This site poses a mixed chemical problem: a binder must cover aliphatic and aromatic side chains while accommodating the polar and charged groups among them. The site lies on the helices and loops of a GntR family transcriptional regulator from Acidobacteriaceae, and the binder is a nanobody. Nothing here is tested in an assay, so all structures and effects on binding are model predictions.

Target sequence: MTHSLNKRKETVAIDCTMDRESFVPLYLQIKSWLLSKIEAGQLSQGDVIPSETQFTSALRVSRGTVRQALFELRLEGYLVRKKGLGTFIGLSDSNMLRDSRC

Starting nanobody: QVQLQQSGGGLVQAGGSLRLSCAASGRTSGIGTTGWFRQAPGKEREFVGGISLIGGSTTYADSVRGRFTISRDDAKATVYLQMNSLKPEDTAVYYCATSYFSRVGRLTGLYHIWGQGTQVTVSS

In silico complex, binder last:
């Protein structure tokens, strides 16, 4: 039985598929996917999110598309950027009660 | 672009009923969900309920389950919030909002277009 090693802090796997036939911009699709992970409790306060490179590689989207999604989520109070360390879930007070639902 | 026009708010006695409307115009074929939120004075905006326009499923906050019902009229691109058994604590500005995705979510960030808000006041 594995025990302590299964507690490694890793980000979620990027398990979404981009719908390129939709009129919905790809950056909104990325935002929605991340918000769904927060809502489902798969990403919680202080967790690291996938890197820009992980997003571009997994989804085959431009870095600009990923940056726009992450920038908007930061402005909306869902993410914080820690220089040299990456981007983390950083819920503002107005968002804290939402991340444990669903 | 989609625009949302709300109507149906007002003053009502406790125990009464009210129906809010959220009419969508513009490029409505891409709307996947409509959600209802409310914001009482001094409080954060909170989820009330939502409907998936793809499958018709509804979801409600526990505080309104059994009292509020969401329905739709696809021909008018309108979603309704029927509020029954109203209580003074239901007093708030009510907002409808839409998302392009078909899953009803509770986080405000999942919704891209918002209505202007309508006041509901429930007197004791």
């Amino acid at each position: 039985m594995t025990h302590s090693l299964n507690k490694r802090k890793e980000t979620v796997a990027i398990d979404c598929t981009m719908d390129r036939e939709s009129f919905v911009p790809l950056y909104l699709q990325i935002k929605s996917w991340l918000l769904s992970k927060i809502e489902a409790g798969q990403l919680s306060q202080g967790d690291v999110i996938p890197s820009e490179t992980q997003f571009t590689s997994a989804l085959r989207v431009s870095r600009g598309t990923v940056r726009q999604a992450l920038f908007e989520l930061r402005l909306e109070g869902y993410l914080v950027r820690k220089k040299g360390l990456g981007t983390f879930i950083g819920l503002s007070d107005s968002n804290m009660l939402r991340d444990s639902r669903c | 672009q989609v625009q949302l026009q709300q109507s149906g708010g007002g003053l009502v006695q406790a125990g009464g009923s009210l129906r809010l409307s959220c009419a969508a115009s513009g490029r409505t074929s891409g709307i996947g969900t409509t959600g209802w939120f409310r914001q009482a004075p001094g409080k954060e905006r909170e989820f009330v309920g939502g409907i998936s326009l793809i499958g018709g499923s509804t979801t409600y906050a526990d505080s309104v389950r059994g009292r509020f019902t969401i329905s739709r009229d696809d021909a008018k691109a309108t979603v309704y919030l029927q509020m029954n058994s109203l209580k003074p604590e239901d007093t708030a500005v009510y907002y409808c909002a839409t998302s392009y995705f078909s899953r009803v979510g509770r986080l405000t960030g999942l919704y891209h277009i918002w209505g202007q808000g309508t006041q509901v006041t429930v007197s004791s």

Numbering is sequential along each chain rather than by an antibody scheme. The starting interface comes mostly from CDR3. Binder Y100, F101 and H112 cover a patch formed by target F23, V24, L28, Q29 and S32, while binder L107 and L110 meet target L35. Target E39 forms a salt bridge with binder R103 and hydrogen-bonds to the backbone of R106 and L107. All mutations are in the binder, and each round is compared with the working design, the best so far.

## Round 1

R27Q + G109K is predicted to be strongly damaging, and no reliable pose emerges. R27, in CDR1, has no steady contact beforehand, whereas the G109 backbone hydrogen-bonds to target Y78. Lysine may crowd that close approach, though the mutations are not separated.

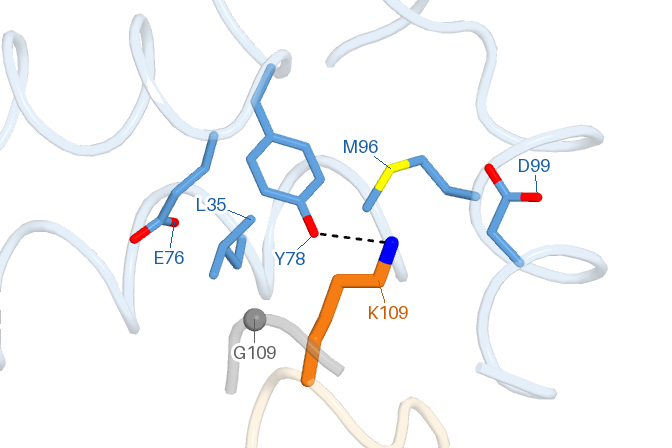
G109K near target L35, E76 and Y78, with the old side chain gray, the new one orange and target residues blue. These views use one predicted model apiece and draw its polar contacts as dashes; the discussion ignores those that don't recur across predictions.

## Round 2

R103I is predicted to be highly advantageous and enters the working design. This CDR3 position trades its salt bridge with target E39 for packing on S36. Binder L110 gains contact with E39 and loses S32, while L107 leaves L35. A compact hydrophobic side chain may seat the loop better than a long, flexible arginine.

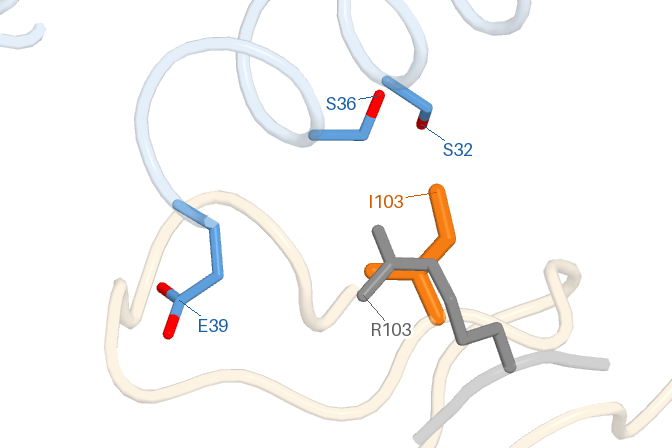
R103I with target S32, S36 and E39.

## Round 3

For I103A + L110W, the prediction is severe damage, with no dependable binding mode. Alanine shortens the side chain resting on target S36, and tryptophan adds bulk where leucine meets L35 and E39. Either could be responsible.

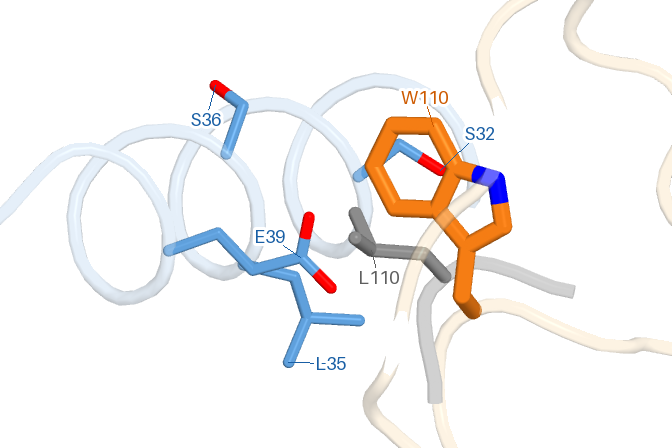
L110W with target S32, L35, S36 and E39.

## Round 4

R106G + L107Y is predicted to be very damaging, leaving the placement uncertain. Both original residues bind target E39 through their backbones and touch L97, and L107 also lies against I38 and Y78. Glycine may loosen this segment, or tyrosine may fit poorly.

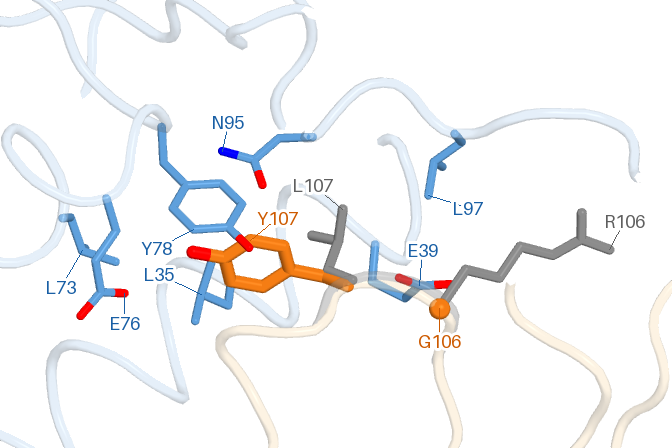
R106G + L107Y laid onto the earlier pose, near target L35, E39, Y78 and L97.

## Round 5

R106S + L110I is predicted to be severely damaging. The pose shifts, and serine keeps the backbone bond to target E39 and adds another hydrogen bond there, but loses L97. Isoleucine retains E39 but loses L35. The added bond apparently cannot offset the reduced hydrophobic packing.

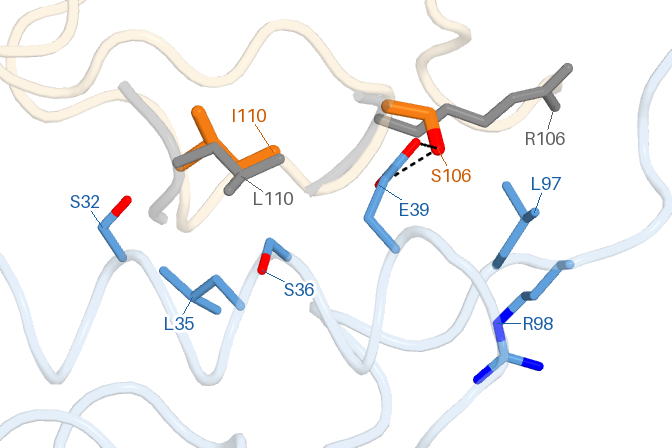
R106S + L110I with target L35, E39, L97 and R98.

## Round 6

I103Y is predicted to be strongly damaging on its own. Where isoleucine rests on target S36, tyrosine yields no credible pose, suggesting that its hydroxyl-bearing ring is hard to accommodate against this helix.

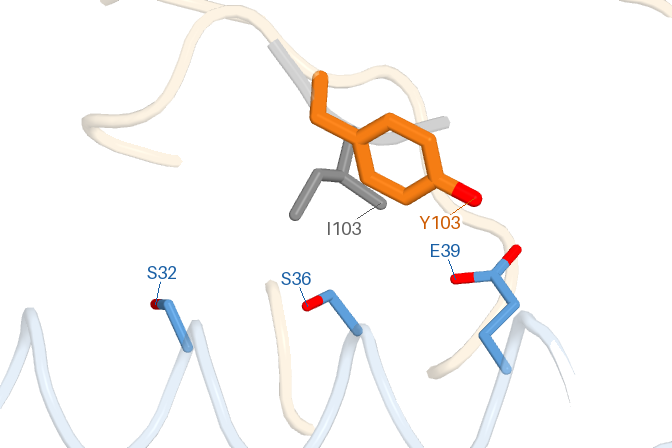
I103Y with target S32, S36 and E39.

## Round 7

I103F + L110Q is predicted to be tolerated, with no clear gain, and is not retained. Phenylalanine only grazes target S32 and S36. Glutamine preserves the packing on L35 and E39 and hydrogen-bonds to S32, S36 and E39. Binder L107 regains L35, and T108 bonds to target Y78. These additions may compensate for looser packing at position 103, where a ring is evidently possible in this combination.

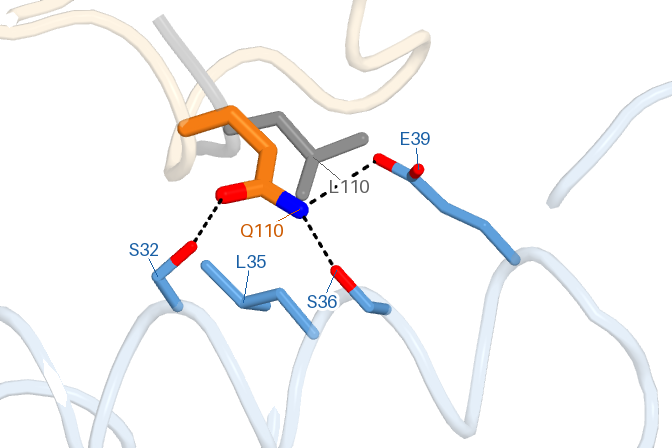
L110Q with target S32, L35, S36 and E39.

## Round 8

Heavy damage is predicted for Y100W + G105W, which cannot be placed with confidence. Before mutation, Y100 covers target F23 and V24, and G105 just brushes E39. Either tryptophan could overfill its position or distort CDR3.

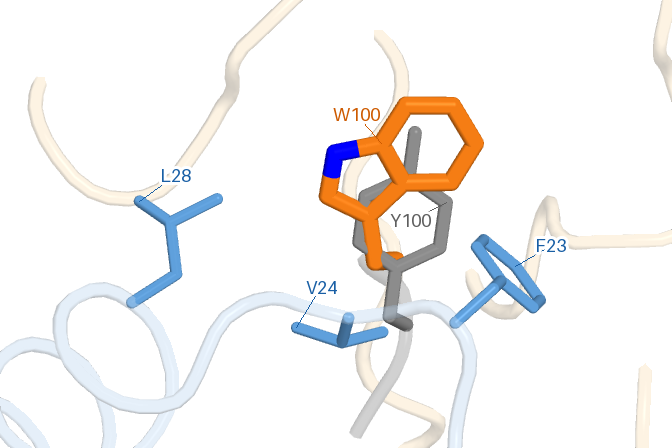
Y100W with target F23, V24 and L28.

## Round 9

V104L + R106F is predicted to be highly damaging and gives no reliable pose. V104 has no lasting target contact, so suspicion falls on the loss of arginine beside target E39 and L97, although leucine could also disturb the loop.

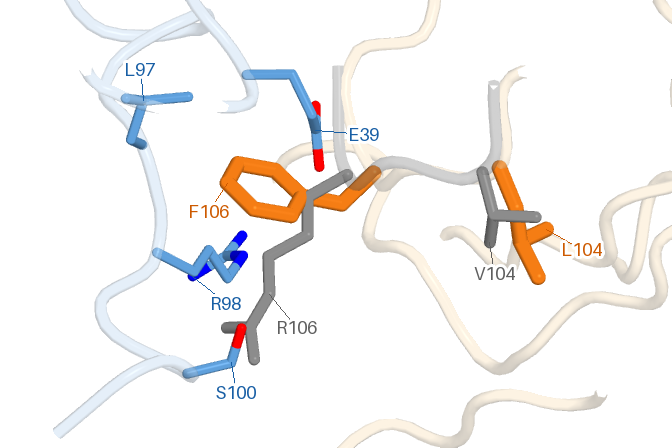
V104L + R106F near target E39, L97 and R98.

## Round 10

Alone, R106Y is predicted to be strongly damaging. The backbone bond to target E39 survives, but the side chain leaves L97, packs on target D99 and R101, and hydrogen-bonds to D99. Contacts with this end of the target seem a poor substitute for a positive charge near E39.

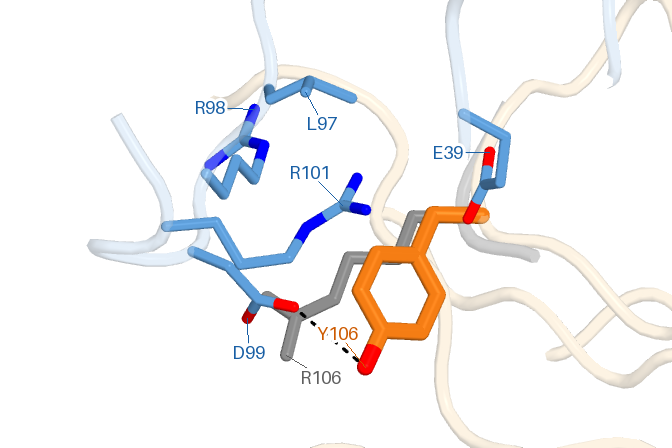
R106Y with target E39, L97, D99 and R101.

## Round 11

L107H is predicted to be severely damaging, with no trustworthy pose. Leucine sits among target I38, E39, Y78 and L97, a largely hydrophobic setting that probably disfavors a polar imidazole.

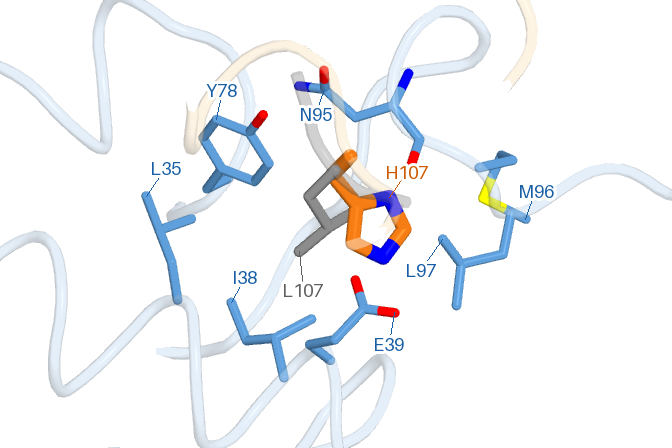
L107H laid onto the earlier pose, near target I38, E39, Y78 and L97.

## Round 12

S52N + G55D is predicted to be advantageous, and both mutations join R103I in the working design. Neither CDR2 position touches the target consistently before or after. The contacts therefore do not explain the gain, and neither mutation can be credited alone.

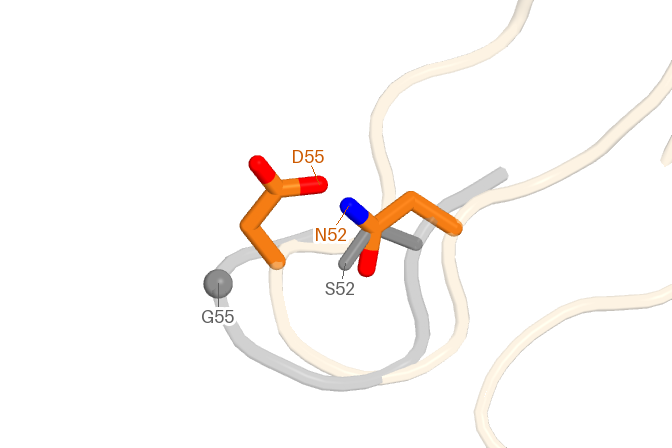
S52N + G55D, with no target residue close enough to be drawn.

## Round 13

G109Y is predicted to be very damaging, and no convincing complex forms in the model. As with lysine in round 1, a large side chain replaces the glycine whose backbone bonds to target Y78. This position probably lacks room or needs glycine's conformational freedom.

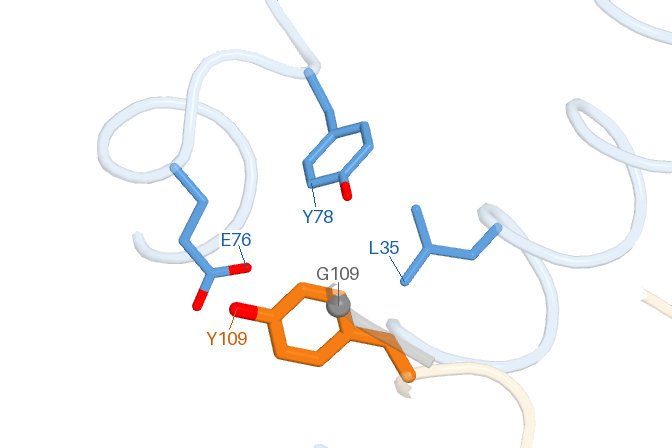
G109Y with target L35, E76 and Y78.

## Round 14

G30I is predicted to be neutral and is not carried forward. In CDR1, isoleucine turns a glancing contact with target F23 into packing, but extra hydrophobic coverage here appears to add little.

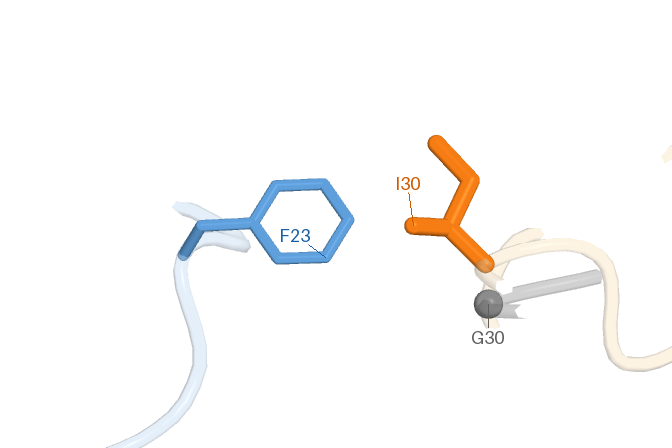
G30I with target F23.

## Round 15

The prediction for L107F is strong damage. Phenylalanine keeps target I38, E39 and Y78 and reaches L35, but loses L97 and the backbone bond to E39. Binder L110 also loses E39. Hydrophobicity alone seems insufficient, since the ring apparently displaces the backbone.

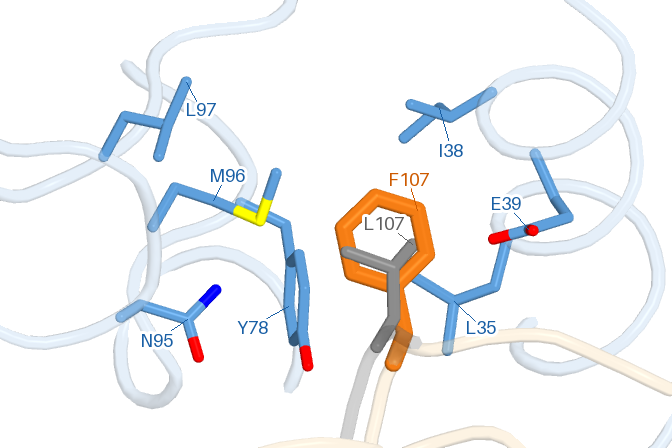
L107F with target L35, I38, E39, Y78 and L97.

## Round 16

Y100Q is predicted to be damaging, though less than the other setbacks. Glutamine abandons target F23 and V24 to hydrogen-bond with Q29, and the pose moves. Binder R27, which by now packs on target F23, leaves it for a salt bridge with D19, while binder Q1 takes up F23. Binder F101 loses target V24, and L107 loses I38. The tyrosine ring thus seems to help position the whole interface.

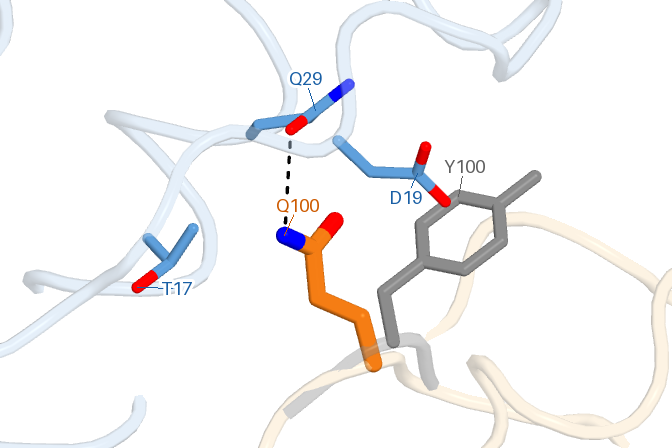
Y100Q near target T17, D19 and Q29, with the old binder laid onto the new pose.

## Round 17

R106W is predicted to be highly damaging. In the working design, arginine now forms a salt bridge with target E39 and a hydrogen bond to the R98 backbone, and tryptophan loses both. It still hydrogen-bonds to E39 and packs on E39, M96 and L97, suggesting that packing cannot replace the charged group.

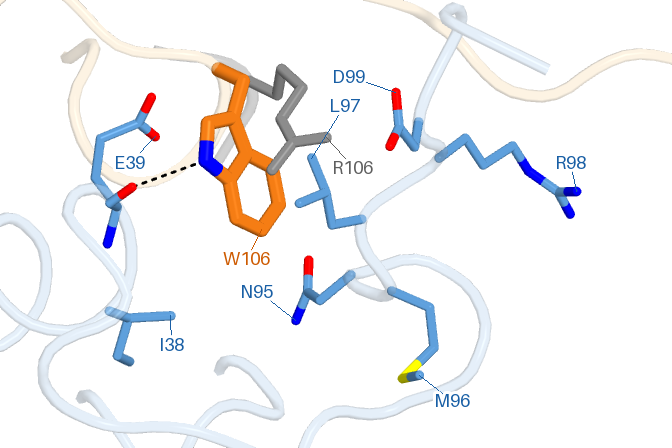
R106W with target E39, M96, L97 and R98.

## The resulting design

The best design carries S52N + G55D + R103I. It is predicted to be much better than the start, with moderate confidence in its modelled interface.

Final sequence: QVQLQQSGGGLVQAGGSLRLSCAASGRTSGIGTTGWFRQAPGKEREFVGGINLIDGSTTYADSVRGRFTISRDDAKATVYLQMNSLKPEDTAVYYCATSYFSIVGRLTGLYHIWGQGTQVTVSS

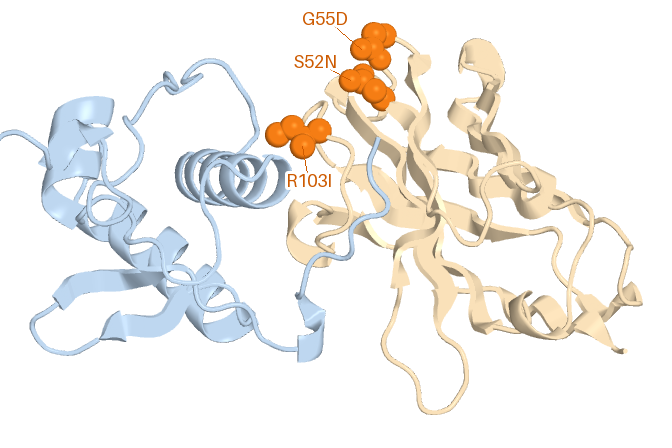
The final complex, with the target pale blue, the binder pale orange and side chains that differ from the start as orange spheres.

The predictions favor a CDR3 that holds its backbone against target E39 and Y78. Binder position 106 does best with arginine, which pairs with E39 and reaches L97 and R98. Position 107 favors leucine against target I38, Y78 and L97, and position 109 favors glycine. Binder L110 covers target L35 and E39, with glutamine tolerated alongside I103F. On the other patch, binder Y100 and F101 supply aromatic packing across target F23, V24, Q29 and S32, supported by binder R27 on F23 and H112 on S32.

Isoleucine is preferred at position 103, although it keeps no steady contact in the final model, and the CDR2 pair N52 and D55 is favored for reasons that remain unclear. The predictions argue against tyrosine at 103, aromatic rings at 106, 107 or 109, and trading the packing of Y100 for a hydrogen bond.